User: The target is nucleotidyl transferase AbiEii toxin, from a Microbacteriaceae type IV toxin-antitoxin system.

Target sequence: MTILGADDEGKLRALLDSLGYDLEPSILIGGWATNARVGGEISHDIDLIITEQSLRQRLPERLTEYSENALHSGGKKARGNADGVHVDAYFPHESKLGNKLRLDVAVLTNYVDPNFKVEGWFMLTLDAHIATKIAALIDRHSTEKGKKDARELVALIDKGGDAEKVIEVLIAASDGPKEDVVVYIRTMFELLPKLAGLNQKQRRHYADLAREWSEEARRQTGGFETQHQEPTLPPSPATPPVSGTKARRNGSSRR

Starting nanobody, numbered sequentially along the chain: QVQLQESGGGLVQPGGSLRLSCAASGRTFRVSIMGWFRQAPGKGREFVASIEPVTGTTDYTDSVKGRFTISRDNAKNTMYLQMNNLKPEDTATYYCARISPYDDPRLVESVDHWGQGTQVTVSS

In silico complex, binder last:
């Protein structure tokens, strides 16, 4: 509903801070969590993970128009409104982030940054937050929100995103085959240059990162024995191993 | 800063029970993986049990499964280890631990903060 001007940004930040204290120790995610780390664009929604059952029971008192809605991924989340701002609340054991690359919220709660807290909000680690933005980008890369996701990912990766840690989170939290993480990492790096508007220097840098992150994804998923493409069609028959080494297998896009 | 203080150790006969407590200060207990490690005389510290902050999912080393129970009370910032059917090989200094993200919770290297330790002695 609401379009916020400069005066309204101050009110929105006051609301965000108030909500953080009211729901402590909940975890802030989404665009405001990005803003907290790297600045830049504000968010028109507040996204959070509820960490305690007592907090979930207080949500209908704190939010107007409260409802709990089924997610496409087969779980549910809460939705409500605070002072004209949409609020989405996710629940461990009941929610996943993303529809294609689906991240188990319960697993994400093991990746809280012990050194980064803003007012009442706890935050995921930088690398776990990056993992959530990858899932968002994969779902909506063809939209304006997807372009924002791409700009956020570039800023977060440039802040210090660590391939090993991000890929660990993706493997731990994803409900699909872990080999699909290789595909999602490749897809992200293919999307970022255009969607985030990278210049030539950045494109060269991100080509190097793409190789680094792909090698790390293969290392964590056992890629020394397997290589695979998109899970759309079976690959052509491969030459049988000569020395008794086994063939690889195909990954899939989701599960 | 974060402080972890264990209590509840003591001398007990084989087959007996003890309950250890770990009082945590600071605001991160409720969102941290917590655990118990122990150190027998002449040995390194070894993993005993861990508990996730939100889900309450637990993990145990094999030698204590079915005998020890880890639990947490987030409202009191306190973690517990209920130890039943104690054996002489359970004799050790027990340490409360806050476990950082990413690394295997069973590894000593994953601990970013230790308590002072409490002695458990099981003797006949």
């Amino acid at each position: 509903m609401t379009i916020l001007g400069a005066d309204d940004e101050g009110k929105l930040r006051a609301l965000l801070d108030s909500l953080g204290y009211d729901l402590e120790p909940s975890i802030l995610i989404g665009g405001w969590a990005t803003n907290a780390r790297v600045g830049g664009e504000i968010s028109h929604d507040i996204d959070l993970i509820i960490t305690e059952q007592s907090l979930r029971q207080r949500l209908p008192e704190r939010l107007t128009e409260y409802s709990e809605n089924a997610l496409h991924s087969g779980g549910k989340k809460a939705r409500g409104n605070a002072d004209g701002v949409h609020v989405d609340a996710y629940f461990p054991h009941e929610s996943k982030l993303g529809n294609k690359l689906r991240l188990d919220v319960a697993v994400l709660t093991n990746y809280v940054d012990p050194n980064f807290k803003v007012e009442g909000w706890f935050m995921l680690t930088l690398d776990a937050h990056i993992a959530t933005k990858i899932a968002a980008l994969i779902d909506r890369h063809s939209t304006e929100k997807g372009k924002k996701d791409a700009r956020e990912l570039v800023a977060l990766i440039d802040k210090g995103g660590d391939a090993e840690k991000v890929i660990e989170v993706l493997i731990a939290a994803s409900d699909g085959p872990k080999e699909d993480v290789v595909v999602y990492i490749r897809t992200m790096f293919e999307l970022l240059p255009k969607l985030a508007g990278l210049n030539q220097k950045q494109r060269r840098h991100y080509a190097d990162l793409a190789r680094e992150w792909s090698e790390e994804a293969r290392r964590q998923t056992g890629g020394f024995e397997t290589q695979h493409q998109e899970p759309t069609l079976p690959p052509s028959p491969a030459t049988p191993p000569v020395s008794g080494t086994k063939a690889r297998r195909n990954g899939s896009s989701r599960r | 800063q974060v402080q972890l203080q264990e209590s509840g150790g003591g001398l007990v006969q084989p087959g007996g029970s003890l309950r250890l407590s770990c009082a945590a200060s600071g605001r991160t207990f409720r969102v941290s993986i917590m655990g118990w490690f122990r150190q027998a005389p002449g040995k390194g510290r070894e993993f005993v049990a861990s508990i996730e902050p939100v889900t309450g999912t637990t993990d145990y080393t094999d030698s204590v499964k079915g005998r020890f129970t880890i639990s947490r009370d987030n409202a009191k910032n306190t973690m517990y280890l209920q130890m039943n059917n104690l054996k002489p090989e359970d004799t050790a200094t027990y340490y409360c631990a806050r476990i950082s993200p990413y690394d295997d919770p069973r590894l000593v290297e994953s601990v970013d903060h230790w308590g002072q330790g409490t002695q458990v002695t099981v003797s006949s």

Reply: All structures and binding effects discussed here are computed predictions, not measurements.

User: In the binder, T28 in CDR1 grazes target P114 and F122, while E52 in CDR2 rests against target N110 and hydrogen-bonds to it. Is T28→I + E52→R beneficial, detrimental or neutral?

Reply: Beneficial, by prediction, so this mutant becomes the parent for further mutations. I28 settles against target F122, and R52 keeps the N110 contact without the hydrogen bond. Binder R27 trades its salt bridge with target E24 for a bond to that residue's backbone, meets F122 and leaves the like-charged K117. Better hydrophobic packing and less repulsion may help, but neither mutation can be credited alone.

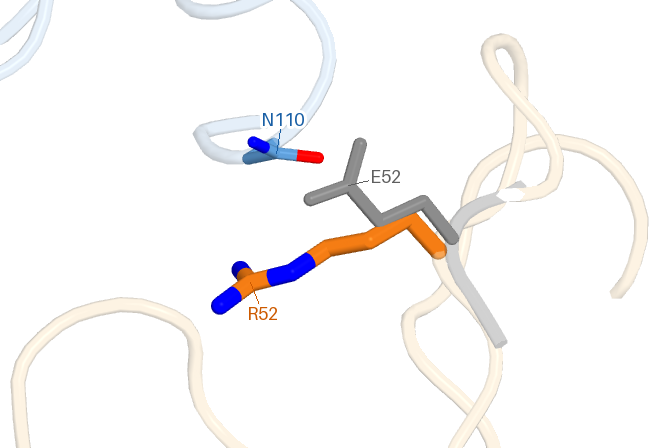
Binder E52→R beside target N110, with the old side chain gray, the new one orange and the target blue. Here and below, any dashes link polar atoms that lie close in one sampled model; the text counts only contacts that most of the models share.

User: Binder I28 now lies against target F122. Where does I28→R land relative to the parent?

Reply: Far below it in predicted binding, so I28 stays. No reliable bound arrangement emerges, leaving no contacts to interpret. A charged side chain is probably a poor partner for the nonpolar ring of F122.

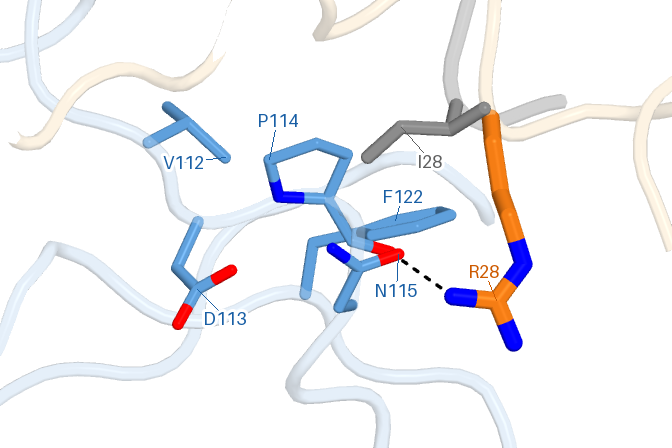
Binder I28→R with target V112, P114, N115 and F122.

User: What about I28→W at that same contact with target F122? Is it worth making?

Reply: Probably, yes. A gain in binding is predicted, and W28 is carried forward. It still meets F122, where a broad aromatic ring plausibly fits well. CDR3 also adjusts, which may contribute: binder R98 gains contact with target P114 and a hydrogen bond to N115, and binder P101 reaches target V112, although binder Y102 loses some contacts.

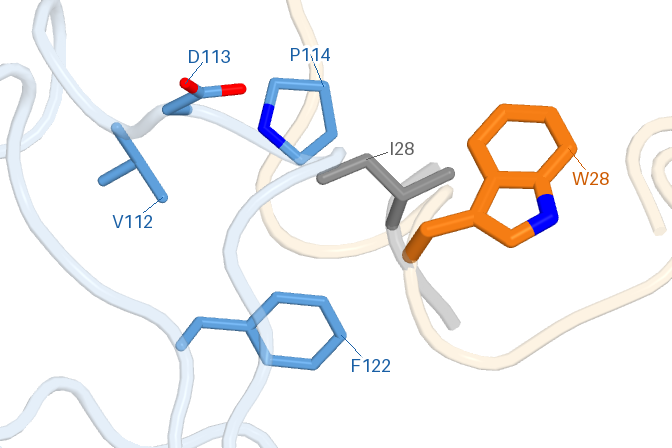
Binder I28→W with target V112, D113, P114 and F122.

User: Binder T55 in CDR2 touches target H93 and A106. Can I order T55→Y without worrying about losing binding?

Reply: No, predicted binding drops sharply, and T55 stays. Tyrosine keeps the H93 contact but loses A106. Its ring may be too bulky to sit where the small threonine reaches both.

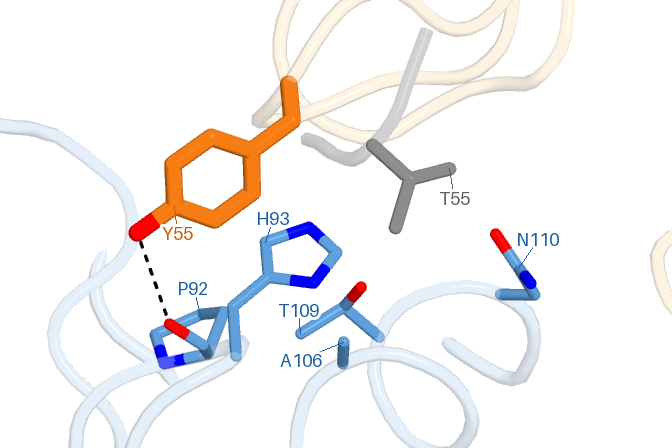
Binder T55→Y with target P92, H93, A106 and T109.

User: Binder R98 in CDR3 leans on target P114 and hydrogen-bonds to N115. Describe the consequence of R98→T.

Reply: Decline, and the predicted fall is large, so the parent stands. Threonine makes no lasting contact with the target, and the binder shifts. Binder V31 and P101 lose target P25 and V112 respectively, while binder Y102 regains contacts. Threonine is probably too short to span the gap that arginine crosses.

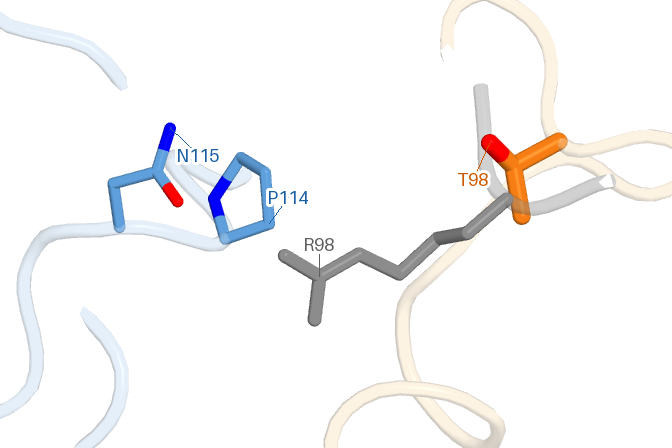
Binder R98→T with target P114 and N115.

User: Binder V31 in CDR1 nestles among target P25, V112 and F122, and binder R98 holds target P114 and N115. If V31→I + R98→K were the only difference from the parent, would binding remain the same?

Reply: No, it is expected to decrease greatly, and neither mutation is kept. I31 retains V112 and F122 but exchanges P25 for P114, while binder W28 comes off F122. K98 touches P114 without bonding to N115. Crowding around the larger isoleucine or loss of that bond could be responsible, and this mutant cannot separate them.

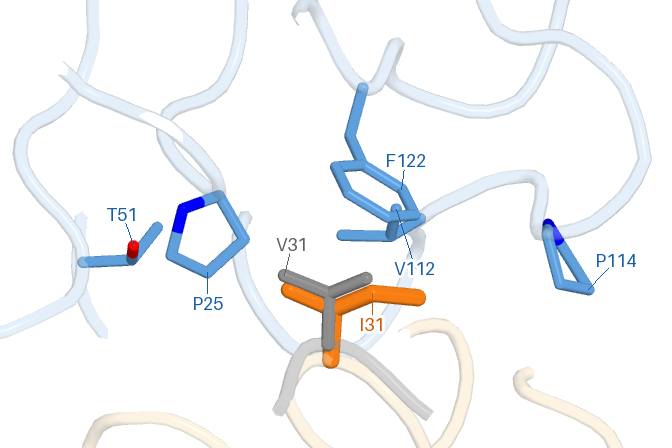
Binder V31→I with target P25, V112, P114 and F122.

User: Binder R52 rests against target N110. Would you label R52→D beneficial, detrimental or neutral?

Reply: Strongly detrimental in the prediction, so R52 remains. The mutant cannot be placed on the target with confidence. Aspartate may be too short to reach N110, which both glutamate and arginine touch. Negative charge alone is a weaker explanation, since the starting design docks with glutamate here.

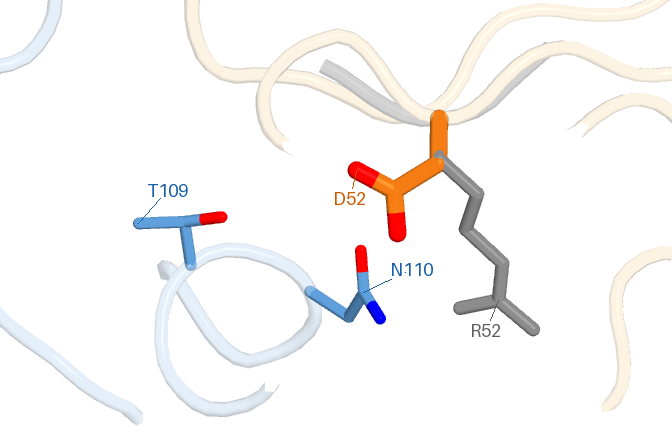
Binder R52→D, overlaid on the parent's pose, with target T109 and N110.

User: Binder P101 in CDR3 contacts target Y111, V112, P114 and T125. Where does P101→S fall against the parent?

Reply: Below it in modelled binding, so proline is retained. Serine keeps Y111 and hydrogen-bonds to the V112 backbone, and binder D103 gains a salt bridge with target K165. These polar gains apparently fail to replace proline's broader packing, and perhaps its stiffening of the loop.

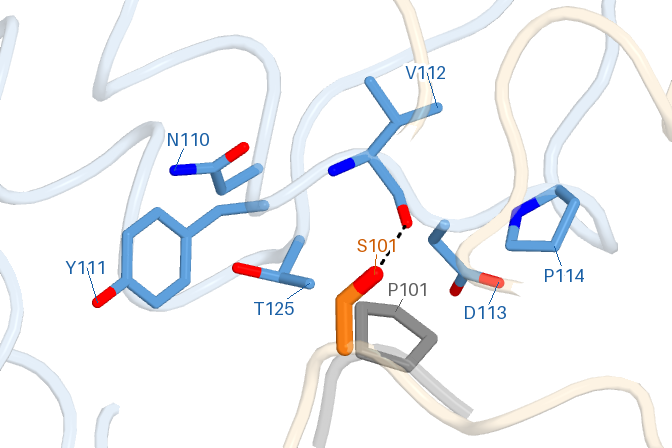
Binder P101→S with target Y111, V112, P114 and T125.

User: I'm thinking about V54→Y in the binder's CDR2, where valine meets target T51, P92 and T109. Worth it?

Reply: Probably not; binding is predicted to fall steeply, and V54 stays. Tyrosine touches T51 and T109 and adds a hydrogen bond to T51, but loses P92. Binder T55 also loses target H93, and binder V31 trades target P25 for P114. The large ring seems to disturb its neighbours more than the new bond can repay.

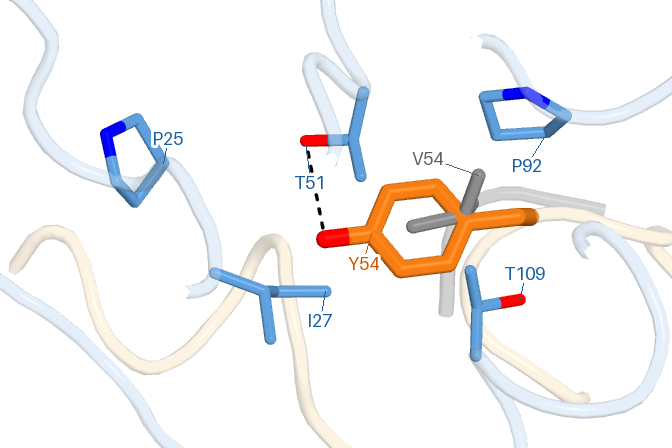
Binder V54→Y with target P25, T51, P92 and T109.

User: Binder R27 in CDR1 lies along target E24 and hydrogen-bonds to its backbone. Can I order R27→H without sacrificing binding?

Reply: Yes, binding is expected to hold about steady, though with no gain the parent keeps R27. Histidine touches target E24 and F122 without the backbone bond. That bond may matter little, or the ring's contact with F122 may compensate.

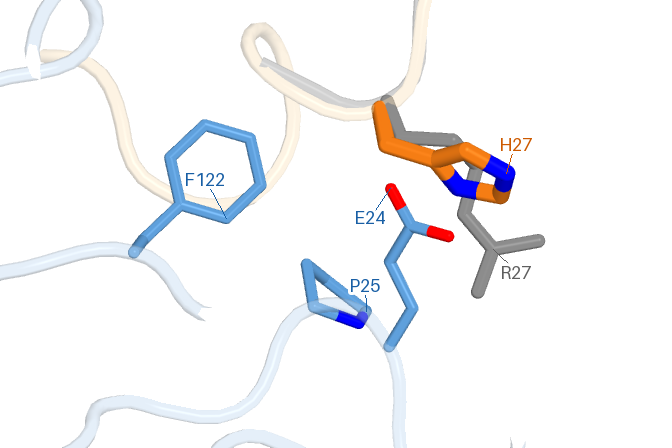
Binder R27→H with target E24, P25 and F122.

User: Return to binder R98, with its hold on target P114 and N115. What verdict describes R98→Y?

Reply: Decline. The computed loss is large, and arginine stays. Tyrosine finds no stable target contact, the binder repositions, and its P101 loses target V112. Size alone seems unable to substitute for arginine's flexible reach and hydrogen-bonding tip.

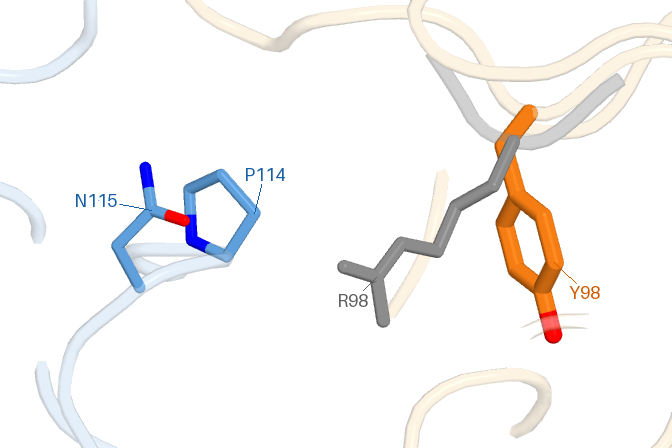
Binder R98→Y with target P114 and N115.

User: If R98→L alone replaced that binder arginine beside target P114 and N115, would binding be unchanged?

Reply: No, it is predicted to decrease substantially, with no dependable docking arrangement, so the parent stands. Leucine could in principle suit a proline surface, but its side chain cannot hydrogen-bond. No replacement so far shows the N115 bond, which suggests that it helps anchor CDR3.

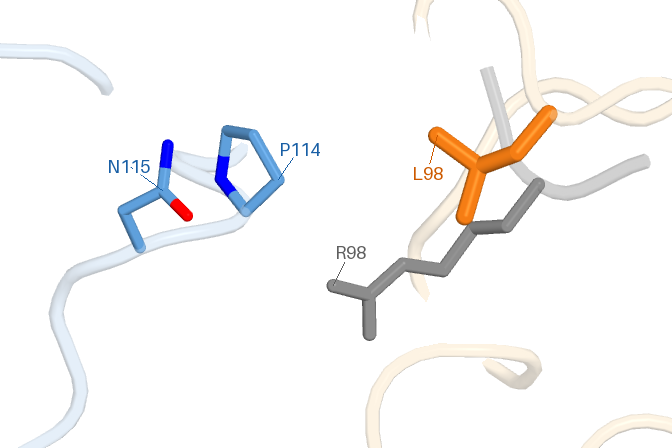
Binder R98→L with target P114 and N115.

User: Binder I33 in CDR1 only brushes target N110. Which label fits I33→K: beneficial, detrimental or neutral?

Reply: Neutral, as modelled, and I33 is kept. Lysine also just skims N110, so the position probably contributes little. Contacts elsewhere change much as they do with R98→T, which suggests that mutant's loss stems from the missing arginine and the shifted binder.

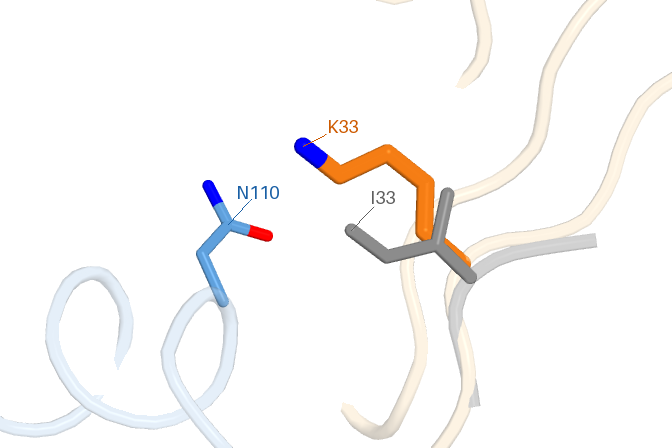
Binder I33→K with target N110.

User: Binder P53 in CDR2 makes only glancing contact with target T109 and N110. Where does P53→Q land relative to the parent?

Reply: Above it in predicted binding, and it becomes the parent. Glutamine itself has no persistent target contact. Binder W28 gains target P114, and binder Y102 gains target Y111 and a hydrogen bond to T125, while binder V54 and P101 lose target P92 and V112 respectively. The contacts do not clearly explain the gain; removing proline may let CDR2 settle differently.

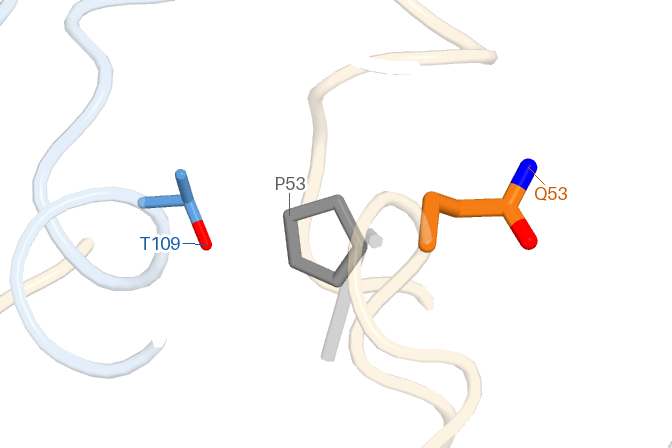
Binder P53→Q with target T109.

User: Which design comes out best overall?

Reply: The one carrying T28→W + E52→R + P53→Q. Its predicted binding is far better than the starting design's, and its interface is modelled with confidence.

Final sequence: QVQLQESGGGLVQPGGSLRLSCAASGRWFRVSIMGWFRQAPGKGREFVASIRQVTGTTDYTDSVKGRFTISRDNAKNTMYLQMNNLKPEDTATYYCARISPYDDPRLVESVDHWGQGTQVTVSS

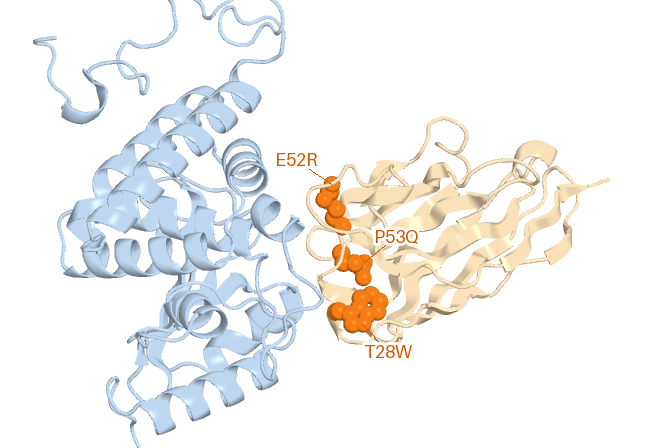
The final complex, with the target pale blue, the binder pale orange and the side chains that differ from the start as orange spheres.

User: What does this target want from a binder?

Reply: The predictions favor nonpolar packing on the target patch formed by P25, V112, P114 and F122. Binder W28 and V31 supply it, with tryptophan preferred over isoleucine at 28. In CDR3, they favor arginine at 98 to reach target N115 and proline at 101 against target Y111. Binder Y102 spreads across target Y111, T125, K165, E168 and V169 and hydrogen-bonds to T125 and the A128 backbone, though no mutant tests it.

In CDR2, the predictions favor a long side chain at 52 beside target N110, glutamine over proline at 53, and compact residues at 54 and 55, where valine meets target T51 and T109 and threonine meets target H93 and A106. Binder positions 27 and 33 look more tolerant, each on the evidence of one substitution.

The changes to avoid in the binder, by these predictions, are arginine at 28, aspartate at 52, tyrosine at 54 or 55, serine at 101 and replacing R98. At both 54 and 101, a new hydrogen bond does not appear to make up for lost packing.